Student: What is the target, and where does the binder sit?

Tutor: It is a DUF6876 domain-containing protein from Elizabethkingia, possibly just one domain of it. The site spans strands and neighbouring loops, and a helical, 79-residue minibinder meets it mainly through its first helix. All structures and binding outcomes here are computed, not measured.

Student: The target sequence is: MPKIKVNSANKNFIRSHSKWELYRFLDINITIGVKQLIDECDDIRKMIFSIRSNQKNIPIVEKFQIWNLKRLEPKICHFSLICDNGKGKILFSEVIDIFDFKYDELKLYSFGEIVVFP

The starting binder is: QELSPEEIKAPLLIYFARLMLMKYLGASDEDIEALKDEFLAEVKKNPKAFKEYAKENKKELKEKLGDEFKKVLKEFLGI

Predicted starting complex, target first:
Amino acid sequence: MPKIKVNSANKNFIRSHSKWELYRFLDINITIGVKQLIDECDDIRKMIFSIRSNQKNIPIVEKFQIWNLKRLEPKICHFSLICDNGKGKILFSEVIDIFDFKYDELKLYSFGEIVVFP
Amino acid sequence: QELSPEEIKAPLLIYFARLMLMKYLGASDEDIEALKDEFLAEVKKNPKAFKEYAKENKKELKEKLGDEFKKVLKEFLGI
């Protein structure tokens, strides 16, 4: 089987982890790493908007959420966005278009009212 | 130096989120301890302000972050 290399933002995007600051963005709190992602690719704000707007559709007990953005096909702007609870339960799924994002995958983590890019 | 409520709330939220994530990803005890040391240094800049904020907002913080956050409040702030 061919080994397919996935270009993950979590592995390859250089970001700051040392700041103890939150930024208010699209009615949710984001860390410096998330802000740096948006600064590089403005369309990542669509992912943040989806995270914020779909909280009403997720049970309030699901505090820890993993939001998985994955390119559907090489060189195509269509991505799956899937939220799971880290325990094998899918909480939300959609397809969104992210233009000019140079990575194939991105995981962001939501906990309470904060979005984190580890 | 006096911190605003937002300046106190942010380190609490970031620490807990990063701790939960490190545990999920299977980070080493050494990496988890390093995060704890960084957070302690931040709290020590104004320990009374952190304690007072957490006491006044304990219910809201517990509701937003879950019961595991109670351990953080007790360990670092004694409440």

What about binder mutations M20L and L21F? Met20 touches target Phe111, while Leu21 touches target Tyr109 and Pro118.

Tutor: Predicted affinity rises, making this the running best. Leu20 adds target Phe64, and Phe21 spreads across target Phe64, Gln65, Ile66, Tyr109, Ser110 and Phe111. The ring probably fills this aromatic patch better, though neither mutation is tested alone.

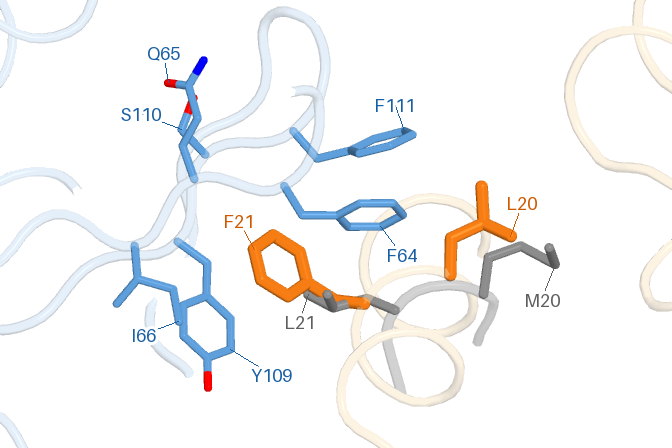
M20L and L21F near target Phe64, Tyr109 and Phe111, with old side chains gray, new ones orange and target residues blue. Here and below, any dashes link polar atoms that lie close in one sampled model; the text counts only contacts that most of the models share.

Student: And Y24L with L25I? Tyr24 touches target Phe64 and hydrogen-bonds with the Asn85–Lys87 loop; Leu25 meets target Gly86 and Tyr109.

Tutor: Computed binding drops sharply. Leu24 touches only target Lys87, and Ile25 just grazes target Tyr109. Losing tyrosine's reach and hydrogen bonding may loosen this end.

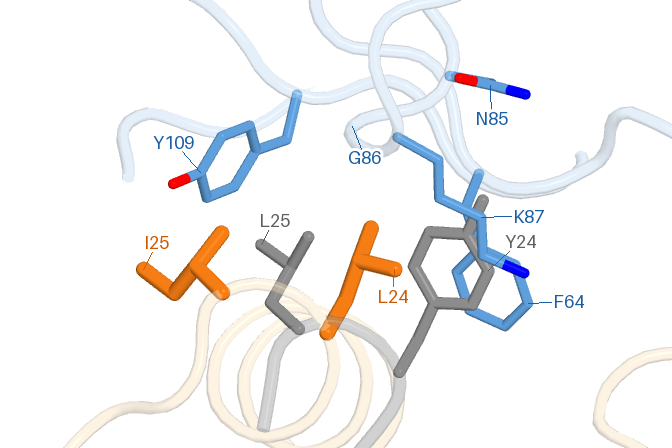
Y24L and L25I near target Phe64, Asn85, Lys87 and Tyr109.

Student: What of F21T and Y24M, replacing the rings on the target's aromatic patch and adjoining loop?

Tutor: The candidate badly underperforms in silico, with no reliable placement. Both rings beside target Phe64 are gone, which likely leaves too little packing.

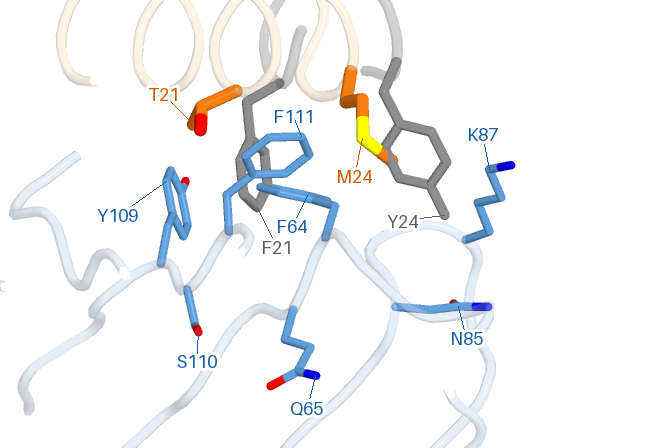
F21T and Y24M near target Phe64, Lys87 and Tyr109.

Student: Take A10E and R18G. Ala10 touches target Glu21 and Leu22; Arg18 touches target Val116 and hydrogen-bonds to target Phe117's backbone.

Tutor: Predicted affinity falls steeply, and the pose is uncertain. Glutamate could repel target Glu21, while glycine removes a side chain and may weaken the helix.

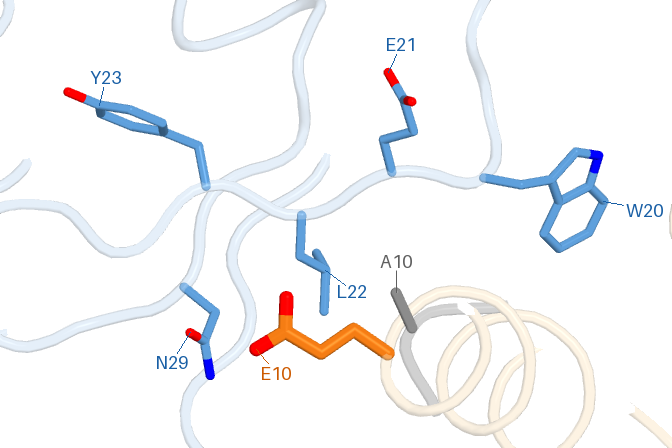
A10E, laid onto the earlier pose, near target Glu21 and Leu22.

Student: How about I14T with L25I? Ile14 lies against target Trp20, Glu21 and Leu22, and Leu25 against target Gly86 and Tyr109.

Tutor: Computed binding goes far down, with no trustworthy complex. Threonine may be too small and polar for that hydrophobic spot, but L25I could contribute.

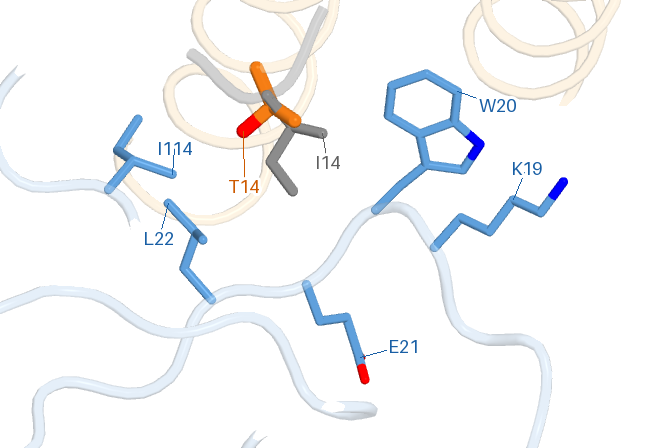
I14T, laid onto the earlier pose, near target Trp20 and Leu22.

Student: Suppose I14T joins F21E, changing the contacts with target Trp20 and the aromatic patch?

Tutor: This also underperforms heavily in silico and finds no convincing pose. Burying a charge among aromatic rings is probably costly, on top of losing isoleucine's packing.

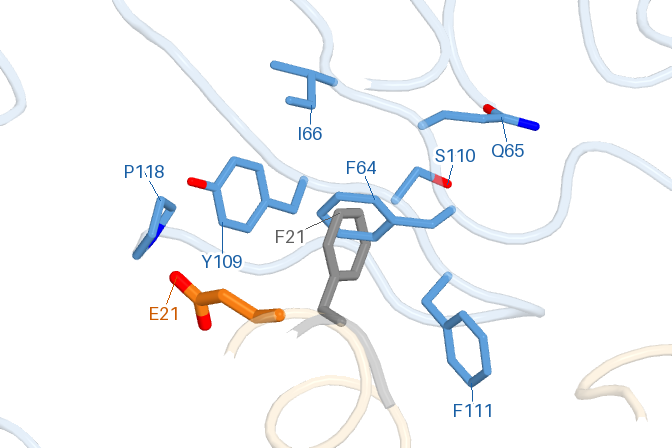
F21E near target Phe64, Tyr109 and Phe111.

Student: And F16Y with E38I? Phe16 has no lasting target contact; Glu38, on helix two, forms a salt bridge with target Lys19.

Tutor: Predicted affinity falls. Tyr16 still makes no lasting contact, and Ile38 touches target Trp20. That packing may not repay the lost salt bridge.

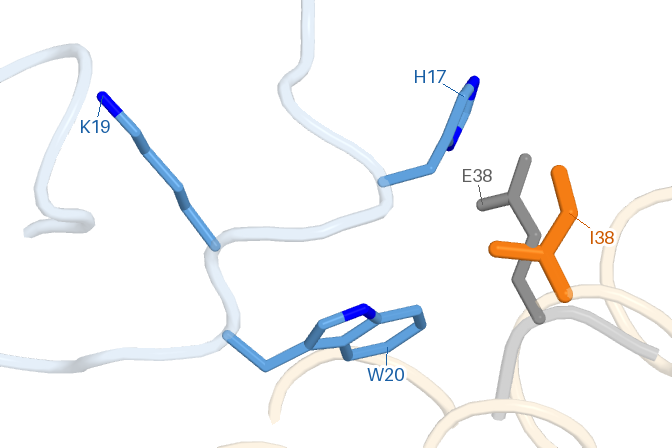
E38I near target Lys19 and Trp20.

Student: What about A17M and E38Y, where Ala17 touches target Phe111 and Glu38 pairs with target Lys19?

Tutor: Computed binding plunges, leaving no dependable pose. Methionine may be too long for its space, and tyrosine cannot form the salt bridge.

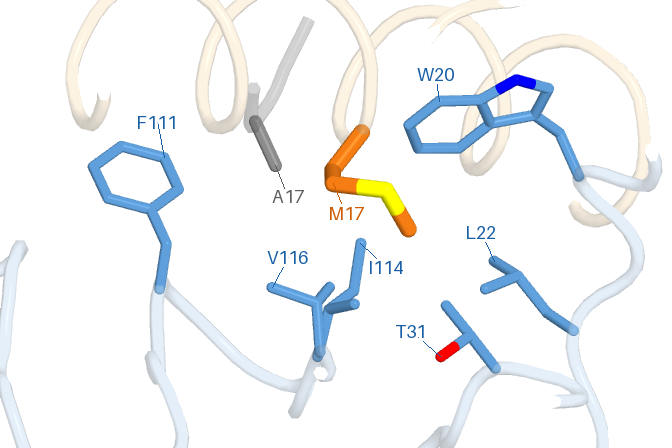
A17M near target Phe111, Ile114 and Val116.

Student: Consider A10W and F39V. Ala10 sits against target Glu21 and Leu22, and Phe39 against target Trp20.

Tutor: The pair underperforms greatly in silico, and its placement is unclear. Tryptophan plausibly crowds a close approach, while valine may leave a gap.

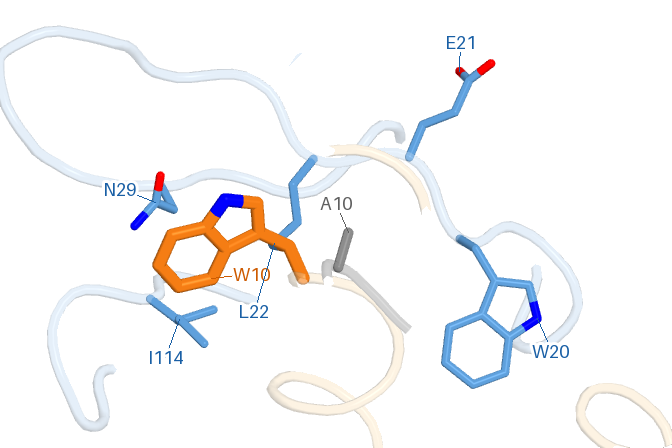
A10W near target Trp20, Glu21 and Leu22.

Student: And P11V with R18H? Pro11 touches target Trp20; Arg18 touches target Val116 and bonds to target Phe117's backbone.

Tutor: Computed binding goes up, and this becomes the running best. Val11 keeps target Trp20, and His18 keeps target Val116 but loses the hydrogen bond. The contacts don't explain the gain; replacing proline might steady the helix.

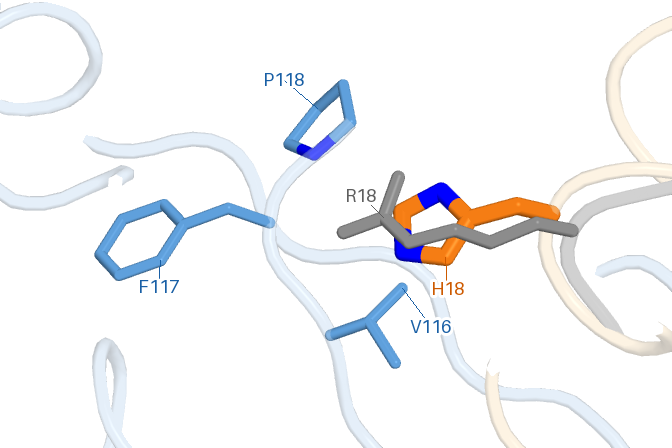
R18H near target Val116, Phe117 and Pro118.

Student: What do Y15I and E38D do? Tyr15 rests on target Trp20, which Glu38 now only brushes.

Tutor: Predicted affinity drops a long way, with no credible pose. Branched isoleucine may fit poorly, or aspartate may weaken the second helix.

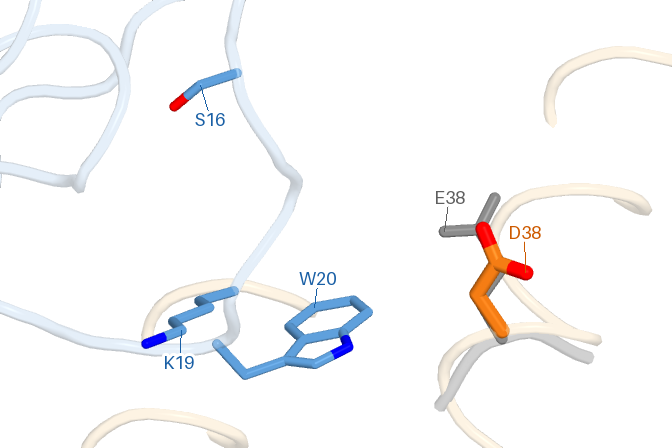
E38D near target Ser16, Lys19 and Trp20.

Student: Then Y15M and F39M? Tyr15 contacts target Trp20, and Phe39 now scarcely reaches it.

Tutor: Computed binding goes down markedly. Met15 still touches target Trp20, Met39 has no persistent contact, and binder Ala10 loses target Glu21. These small shifts don't explain so large a loss.

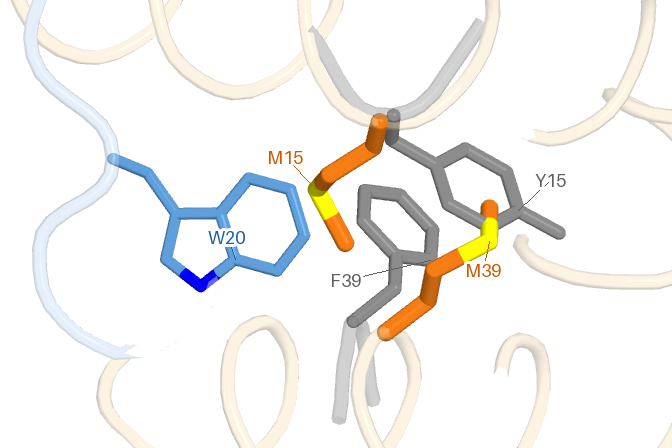
Y15M and F39M near target Trp20.

Student: How do I14K and L65F fare? Ile14 touches target Trp20, Glu21, Leu22 and Thr31; Leu65, on helix three, skims target Phe111.

Tutor: They underperform severely in silico. Lys14 hydrogen-bonds to target Lys19's backbone but loses target Glu21 and Leu22, while Phe65 packs against target Phe111. The new contacts apparently cannot replace isoleucine's hydrophobic fit.

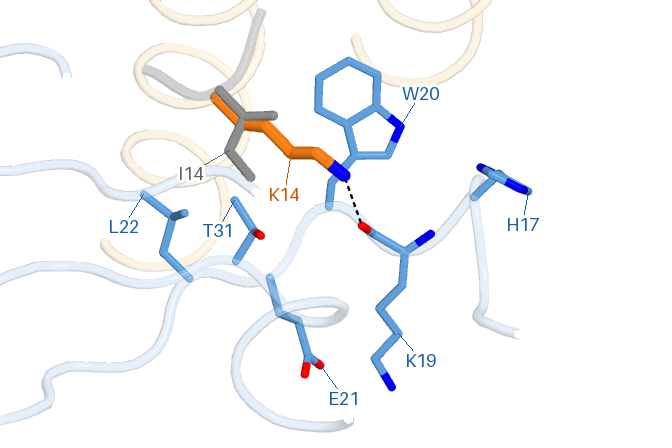
I14K near target Lys19, Trp20, Glu21 and Leu22.

Student: And V11W with F21M? Val11 touches target Trp20, and Phe21 covers the aromatic patch.

Tutor: Predicted affinity falls substantially. Trp11 adds a hydrogen bond to target Trp20's backbone, but Met21 retains only target Phe64 and Tyr109. A flexible chain probably covers the patch less well than a ring.

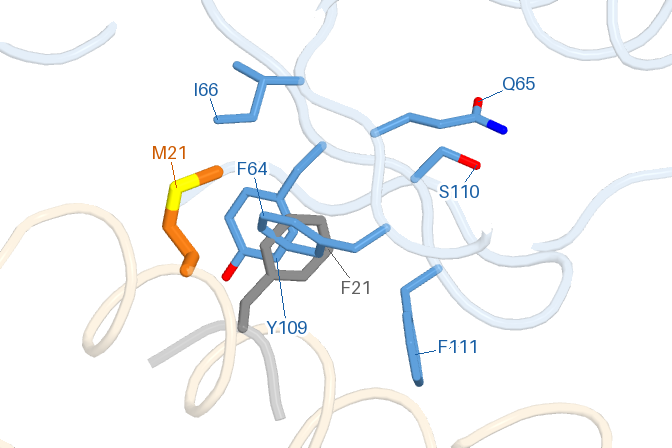
F21M near target Phe64, Tyr109 and Phe111.

Student: What about Y15A and A17V? Tyr15 touches target Trp20, and Ala17 now hardly meets target Phe111.

Tutor: This candidate outperforms the running best in silico and replaces it. Ala15 still touches target Trp20, while Val17 reaches target Phe111, Ile114 and Val116. Valine may fill a small hydrophobic hollow, though Y15A could also help.

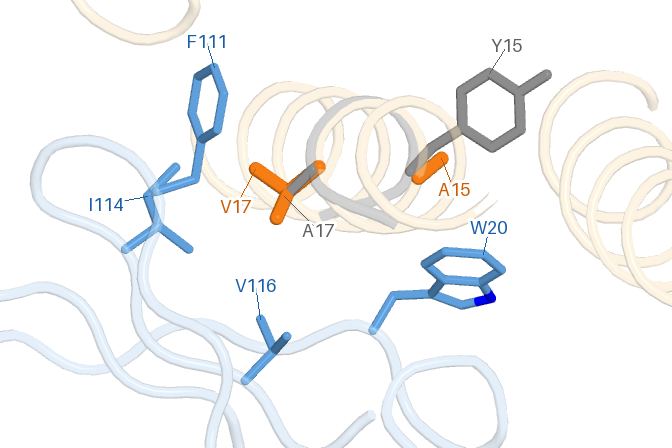
Y15A and A17V near target Trp20, Phe111, Ile114 and Val116.

Student: Take A15V and L65W. Ala15 meets target Trp20, and Leu65 grazes target Phe111.

Tutor: Computed binding goes down. Val15 keeps target Trp20, and Trp65 touches target Phe111 and Ile114. Added contact doesn't explain a loss; the extra bulk may strain the fit.

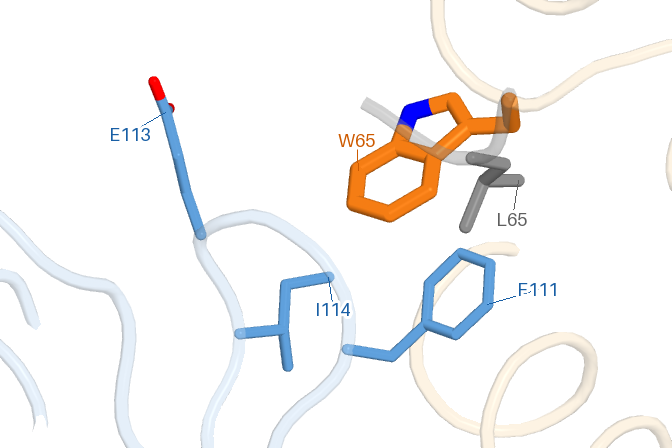
L65W near target Phe111, Glu113 and Ile114.

Student: And F21R with Y24Q? Phe21 covers the aromatic patch, while Tyr24 touches target Phe64 and hydrogen-bonds with the target's loop.

Tutor: Predicted affinity collapses, and no reliable pose emerges. Flexible polar chains likely make poor substitutes for these rings.

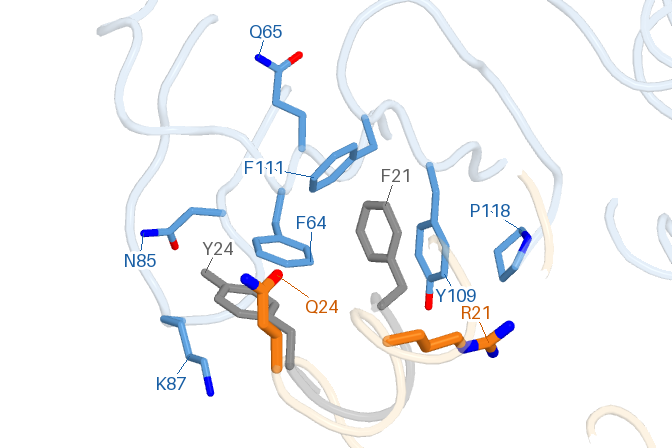
F21R and Y24Q, laid onto the earlier pose, near target Phe64, Lys87 and Tyr109.

Student: What of L20I and E42Y? Leu20 touches target Phe64 and Phe111, and Glu42 touches target Trp20.

Tutor: The candidate underperforms by a wide margin in silico. Tyr42 keeps target Trp20, but Ile20 loses target Phe111, and binder Tyr24 loses its bond to target Asn85. Branching nearer the backbone may shift the helix.

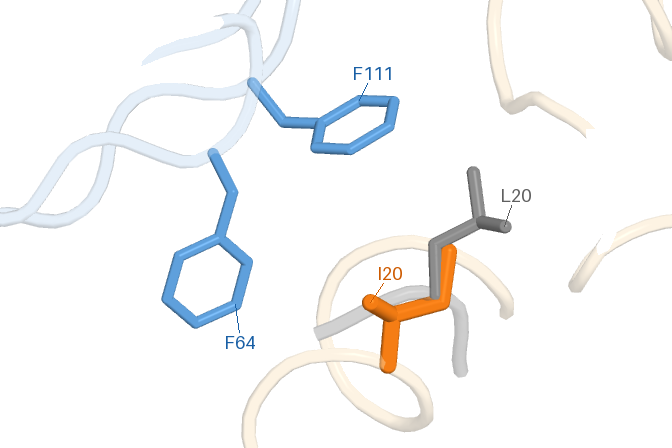
L20I near target Phe64 and Phe111.

Student: Which design is best overall?

Tutor: The one carrying P11V, Y15A, A17V, R18H, M20L and L21F. Its predicted affinity is far above the start's, with a confidently modelled interface. Its sequence is: QELSPEEIKAVLLIAFVHLLFMKYLGASDEDIEALKDEFLAEVKKNPKAFKEYAKENKKELKEKLGDEFKKVLKEFLGI

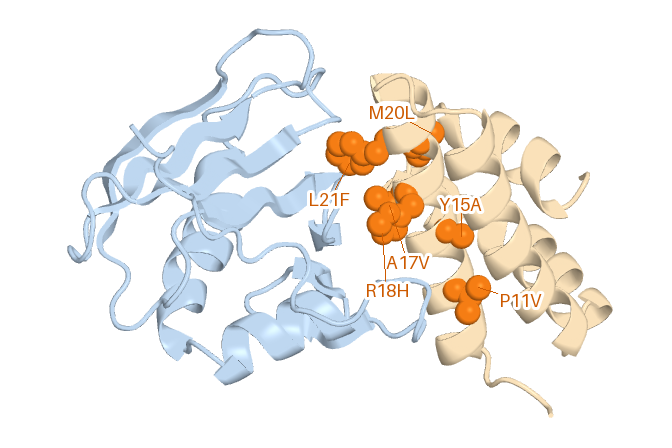
The final complex, with the target pale blue, the binder pale orange and side chains differing from the start as orange spheres.

Student: So what does this target want?

Tutor: The predictions favor a largely hydrophobic face on the binder's first helix. At one end, small Ala10 and Ala15, with Val11, Leu13 and Ile14, fit around target Trp20 and Leu22. Centrally, Val17 meets target Phe111, Ile114 and Val116, with His18 alongside. Further on, Leu20 and aromatic Phe21 cover the patch around target Phe64, Tyr109 and Phe111, while Tyr24 and Leu25 engage the Asn85–Lys87 loop. Binder Glu38 and Glu42 support the edge near target His17 and Trp20.

The predictions disfavor polar or charged replacements at binder positions 14 and 21, losing the ring at 21 or 24, replacing Glu38, and large side chains at 10, 17 or 65. Because mutations come in pairs, each single-position preference remains an inference.